Designing a minibinder against a Shouchella DUF2199 protein

This site on the DUF2199 domain-containing protein from Shouchella posed a mixed chemical problem: nonpolar side chains and exposed backbone lay among acidic residues, which are costly to remove from water without a polar partner. All structures and binding outcomes here were predicted by modelling, and none was measured.

Target sequence: MKQEGYYCHECKTFHEELPFSYVTEAPIYFYNMDEEERKKRFYLKDNVCMLDKEHFFVNGIIPIYVKELDVDFYWGVWVSLSKESYYKVKKRRRLGFIEPMFGWLSTEIPIYPDTVNLKTKVHYQAGEELPIIELEPTDHPLALEYEHGISLARVEEIAHLLCEIQ

Starting binder, 70 residues: MNIGFLRLILRRLRGKYTPEIRTSEDEDTETIEYYFRPPGTKYKAVVTVVRRKEDGRIVGLTFSIRLVRE

Structure prediction before any mutation:
């Protein structure tokens, strides 16, 4: 009989809860800079980001269906947008509905092969601060999981893999 | 911490289920736990929000699944 929680072999502790979401604070490019350079080159506030006033990003979530449960797993990610799309996002409450926007995934999720520059569509819902990120169907493992969902066992595997990386 | 992430997850869960809400606090923080039990499952989904009392900012945010004991 399955006990409450799970045991993590890498951190050698028992966890009462299995994480169903992970967040990222900034696009991948932020982490390659020291604090002084970040202050100089990044605007990062309110779920949007601008690098060198030339590159534009939004924070969003990738929902992945979990087959055994009627809840989703979520990756918190950043997606690059054109300048035009970025400013539509900033004005979206005045504009009402905005159409889905093309963007490039700008978050590296370390348990997959290179996730940066996967093609996406960014979907803003009325009243939501974060968009839903749709991945273009491809053979990339993350795109396959988005399309087909994952098992609860896979959610457990993800937790172990990410614990090992720490 | 990304409060928009929390709001989106909570809104999607609250659109399907009514949560049981539990609150607690210690000297420096307040904790709010939202428990959702999808019908017919042995699991509950738990969203936890920890706010720092000093400025009201979210300093902890988790979304997880826990087995429910009978």
């Amino acid at each position: 009989m399955k006990q409450e929680g799970y045991y993590c072999h890498e951190c050698k502790t028992f966890h009462e809860e299995l994480p169903f979401s992970y967040v990222t604070e900034a696009p991948i490019y932020f982490y390659n800079m020291d604090e002084e350079e970040r202050k100089k080159r990044f605007y990062l506030k309110d779920n949007v980001c601008m690098l060198d006033k030339e590159h534009f990003f939004v924070n969003g979530i990738i929902p992945i269906y979990v087959k055994e449960l009627d809840v989703d797993f979520y990756w918190g990610v950043w997606v690059s947008l054109s300048k035009e799309s970025y400013y539509k996002v900033k004005k979206r409450r005045r504009l009402g509905f905005i159409e889905p926007m093309f963007g490039w995934l700008s978050t590296e999720i370390p348990i997959y092969p290179d996730t940066v520059n996967l093609k996406t569509k960014v979907h803003y819902q009325a009243g939501e601060e974060l968009p839903i990120i749709e991945l273009e169907p491809t053979d990339h493992p993350l795109a396959l999981e988005y399309e087909h969902g994952i098992s609860l066992a896979r959610v457990e595997e993800i937790a172990h893999l990410l614990c090992e990386i720490q | 911490m990304n409060i928009g992430f929390l709001r989106l997850i909570l809104r999607r869960l609250r659109g399907k289920y009514t949560p049981e809400i539990r609150t607690s606090e210690d000297e420096d923080t307040e904790t709010i736990e939202y428990y959702f039990r999808p019908p017919g499952t042995k699991y509950k989904a738990v969203v936890t929000v920890v706010r720092r009392k000093e400025d009201g900012r979210i300093v902890g945010l988790t979304f997880s699944i826990r087995l429910v004991r009978e």

The binder's first helix laid F5 and L8 against target I61 and L130, while its basic residues paired with target D70, E128 and E129. Its fourth strand made backbone hydrogen bonds with target L18 and F20. In each round, a script made substitutions in the parent sequence, the best design up to then.

Round 1 combined N2R and S64E and came out far behind in the prediction. Binder N2 had hydrogen-bonded to target N47, and binder S64 to target E17. The variant could not be placed reliably. Repulsion between the new glutamate and E17 was plausible, but neither substitution was isolated.

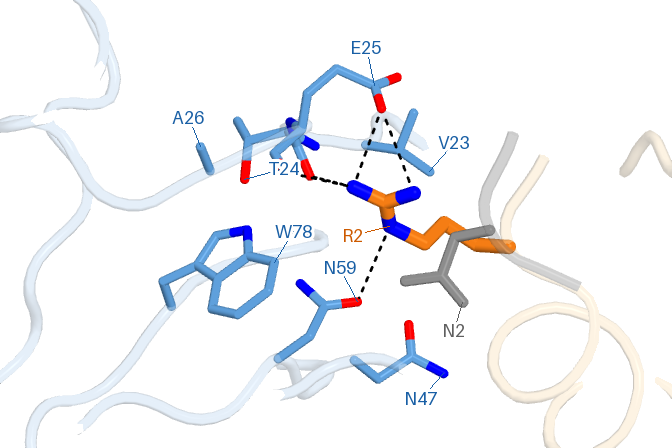
N2R near target V23, E25 and N47, with the old side chain gray, the new one orange and target residues blue. These views use one predicted model apiece and draw its polar contacts as dashes; the description keeps to bonds found in a majority of the models.

In round 2, F63V was expected to reduce affinity greatly. Binder F63 had paired with the backbone of target F20 and rested against F20, S21 and Y74. No dependable binding geometry remained, suggesting that valine was too small to replace the ring.

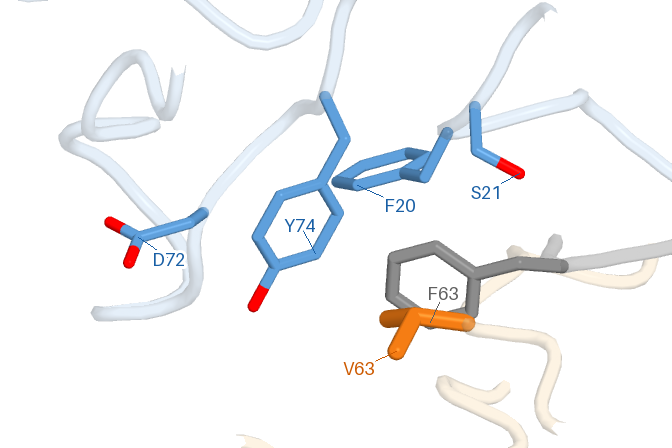
F63V beside target F20, S21 and Y74.

Round 3 introduced G4F, L8V, Y43F and L67M, giving a much poorer predicted binder. Binder L8 had contacted target I61, E128 and L130, and binder Y43 had met target L69 and L152; the other two positions were marginal. Without a trustworthy pose, the cause stayed unresolved.

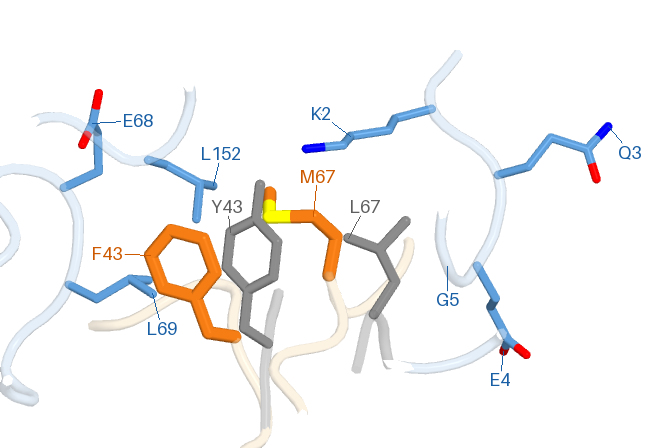
Y43F and L67M overlaid on the parent's pose, near target E4, L69 and L152.

G4K, in round 4, also fell far behind in the prediction. The helical glycine had only grazed target N47, E129 and L130, and the variant's placement was uncertain. Despite the nearby acid, there may have been too little room for lysine.

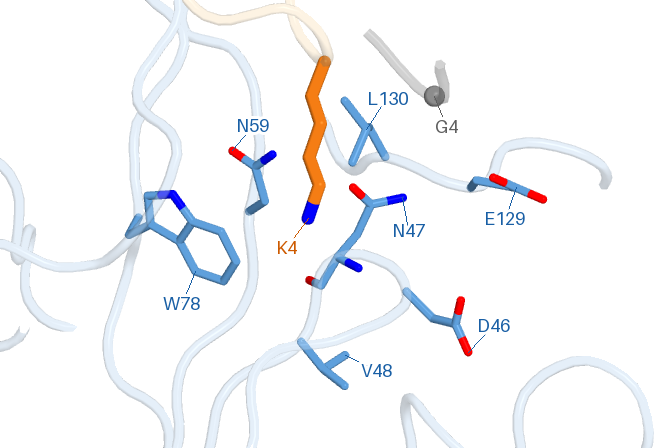
G4K overlaid on the parent's pose, near target N47, E129 and L130.

Round 5 made F5A, R11K, V46A and F63E, which together were expected to reduce affinity sharply. They removed two rings from the interface and replaced the arginine that had engaged target G127 and E128. No convincing complex emerged. Lost nonpolar packing was a likely contributor, although the individual effects could not be separated.

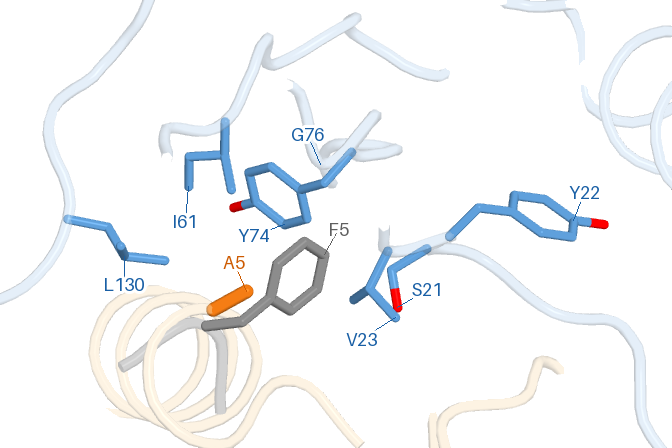
F5A among target S21, V23, I61 and L130.

Round 6 paired A45I with I65V and yielded a poorer predicted binder. Binder A45 had scarcely reached target V71, whereas binder I65 had bonded to the backbone of target L18 and leaned on F20 and L69. The variant's geometry was too uncertain to explain the decline.

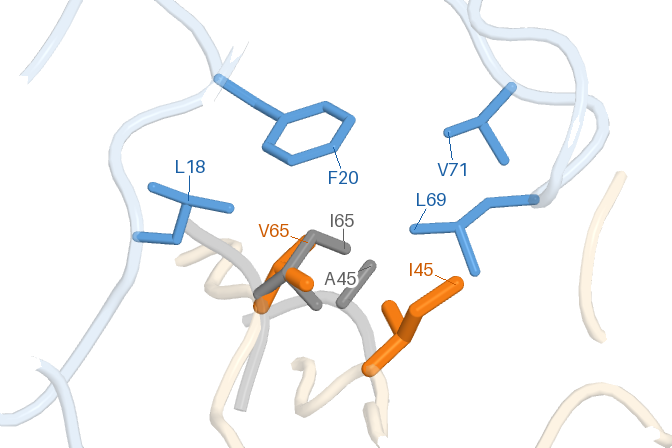
I65V and A45I near target L18, F20, L69 and V71.

In round 7, L67F left predicted affinity about unchanged. Leucine had skimmed target E4, and phenylalanine reached target L152. Gains and losses elsewhere, including the loss of binder Y17's bond to the target D70 backbone, may have balanced out. The starting design remained the parent sequence.

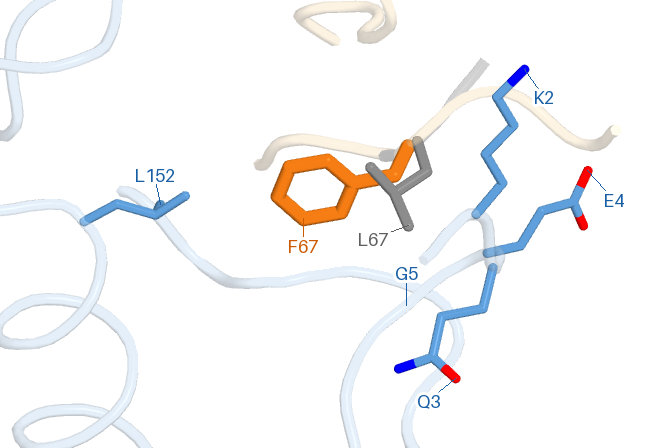
L67F near target E4 and L152.

Round 8 tried F5W and R7K and came out behind in the prediction. Tryptophan kept contact with target S21, V23 and L130 but lost I61 and G76, while lysine did not maintain arginine's salt bridge to target E129. Either an awkward fit of the larger ring or the missing charge pair could have been responsible.

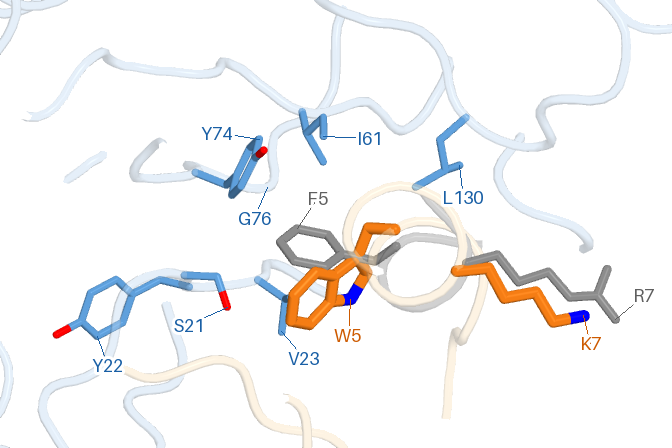
F5W and R7K, with target S21, V23, I61 and L130.

P38M, in round 9, was expected to enhance affinity. Both residues at this loop position only brushed target V71, so direct contacts did not explain the gain. Elsewhere, binder N2 settled against target L130 and binder K16 against target D70, while F5 and L8 in the helix lost some packing. Removing proline may have let the loop adjust. The variant became the parent sequence.

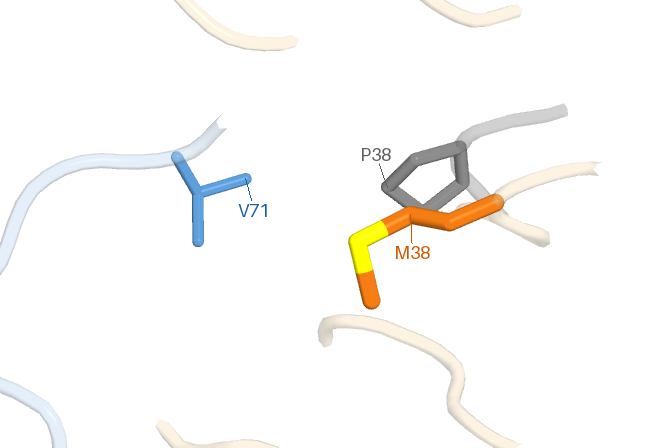
P38M beside target V71.

Round 10 brought K16H and I65Y and produced a far poorer predicted binder, with no reliable pose. Binder K16 had held target D70 through a salt bridge, packing and a bond to its backbone. Shorter, mostly neutral histidine probably could not reproduce this, and tyrosine may have crowded target F20 and L69.

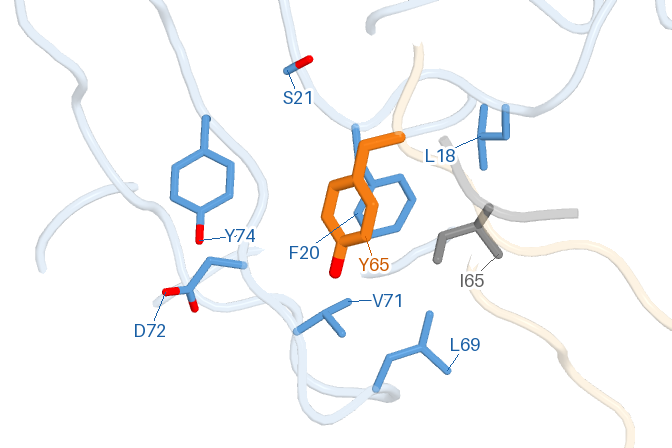
I65Y overlaid on the parent's pose, near target L18, F20 and L69.

With L8H, round 11 came out ahead in the prediction. Leucine had lain against target I61 and I132. Histidine kept the I61 contact and both touched and hydrogen-bonded to target Y74, suggesting that a polar ring suited this spot beside the tyrosine hydroxyl. H8 was carried forward.

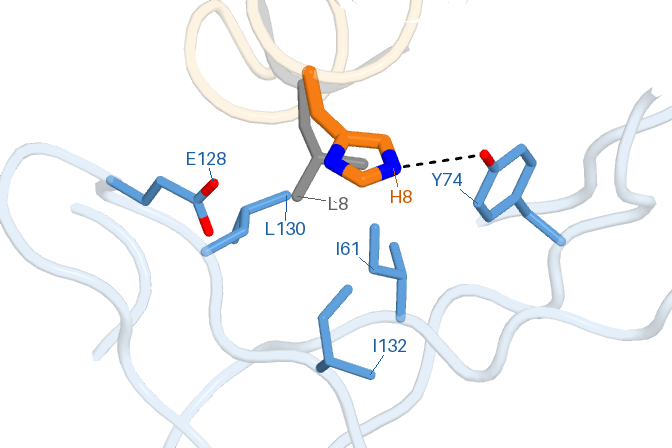
L8H among target I61, Y74 and I132.

Round 12 combined N2R, F5A, H8L and K42R and was expected to reduce affinity substantially. Binder R2 lost the hydrogen bond to target N47, and binder A5 hardly reached the surface that phenylalanine had covered. Restoring leucine gave up the bond to target Y74, reversing the previous gain, while binder position 42 had no lasting contact either way. Several losses probably added together.

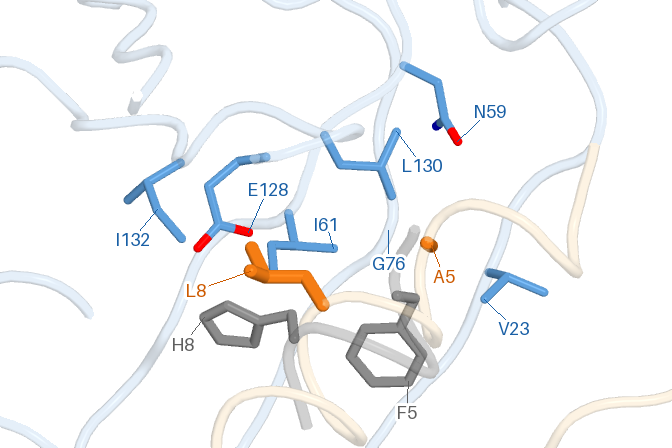
H8L and F5A near target V23, I61, E128 and L130.

In round 13, F63Y and I65V gave a better predicted binder. Tyrosine preserved the ring packing and backbone pairing and added a hydrogen bond to the backbone of target D72. Valine retained isoleucine's contacts, and binder G4 and R7 gained a backbone hydrogen bond and a salt bridge, respectively, with target E129. The new hydroxyl was a plausible cause, but it was never tested alone. Both substitutions entered the parent sequence.

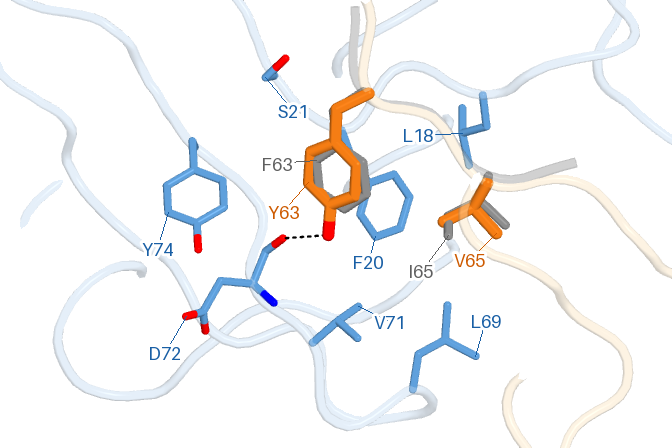
F63Y and I65V beside target F20, L69, D72 and Y74.

Round 14 tested S64N, which came out roughly level in the prediction. Asparagine kept serine's hydrogen bond and packing with target E17 and also touched target L18. That extra contact apparently added little, and serine stayed.

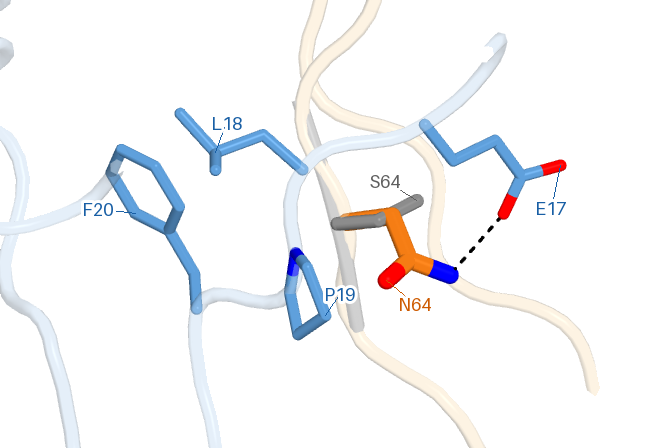
S64N next to target E17 and L18.

R51Y, in round 15, made a much poorer predicted binder. This arginine on the binder's third strand had no persistent target contact, yet the variant could not be docked with confidence. The contacts offered no explanation; an effect on the binder's own fold was possible.

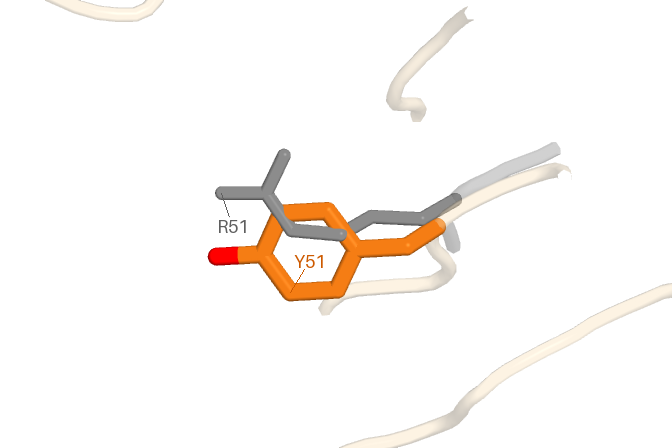
R51Y, with no target residue close enough to draw.

Round 16 introduced N2P, F5M, M38L and S64N, which together were expected to enhance affinity. Proline traded the hydrogen bond to target N47 for packing against L130. Binder M5 kept target I61 and Y74 while exchanging S21 for V23, and binder L38 reached target V71 as well as L69, which methionine had by then contacted. Asparagine again added target L18. Binder H8 also met target E128, and binder Y17 regained its bond to the target D70 backbone. Better nonpolar fit may have helped, but no single substitution could be credited. All four were kept.

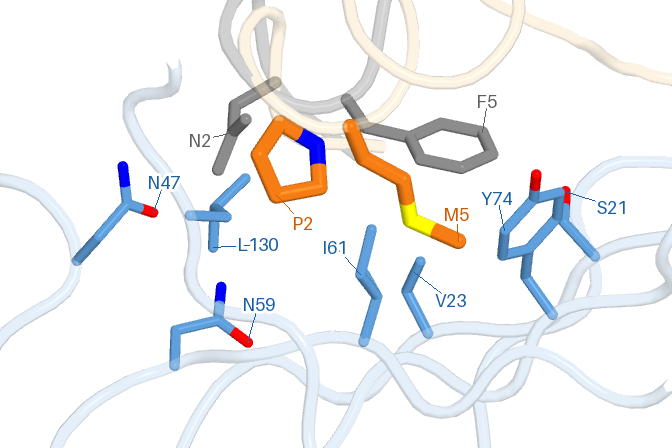
F5M and N2P near target V23, N47, I61, Y74 and L130.

The round 16 design was the best overall, far ahead of the start in the prediction and with a confidently modelled interface. It carried N2P, F5M, L8H, P38L, F63Y, S64N and I65V.

Final sequence: MPIGMLRHILRRLRGKYTPEIRTSEDEDTETIEYYFRLPGTKYKAVVTVVRRKEDGRIVGLTYNVRLVRE

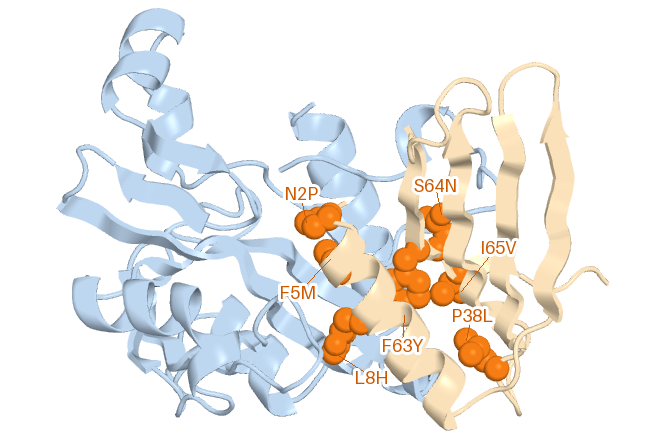
The final complex, with the target pale blue, the binder pale orange and side chains that differ from the start as orange spheres.

Overall, the predictions favored a binder strand paired with the backbone of target L18 and F20. On that strand they favored an aromatic ring at 63, with tyrosine also able to bond to target D72, a small neutral polar residue at 64, and valine or isoleucine at 65. In the binder helix, they favored methionine or phenylalanine at 5 and histidine at 8 against target I61 and Y74. Binder R11, R12 and K16 supplied positive charges for target E128, D72 and D70, while binder L38 and Y43 covered target L69.

Among single substitutions, the predictions argued against valine at binder position 63, lysine at 4 and tyrosine at 51. With less certainty, because these appeared only in combinations, they also disfavored alanine or tryptophan at 5, glutamate at 63 or 64, tyrosine at 65 and histidine at 16.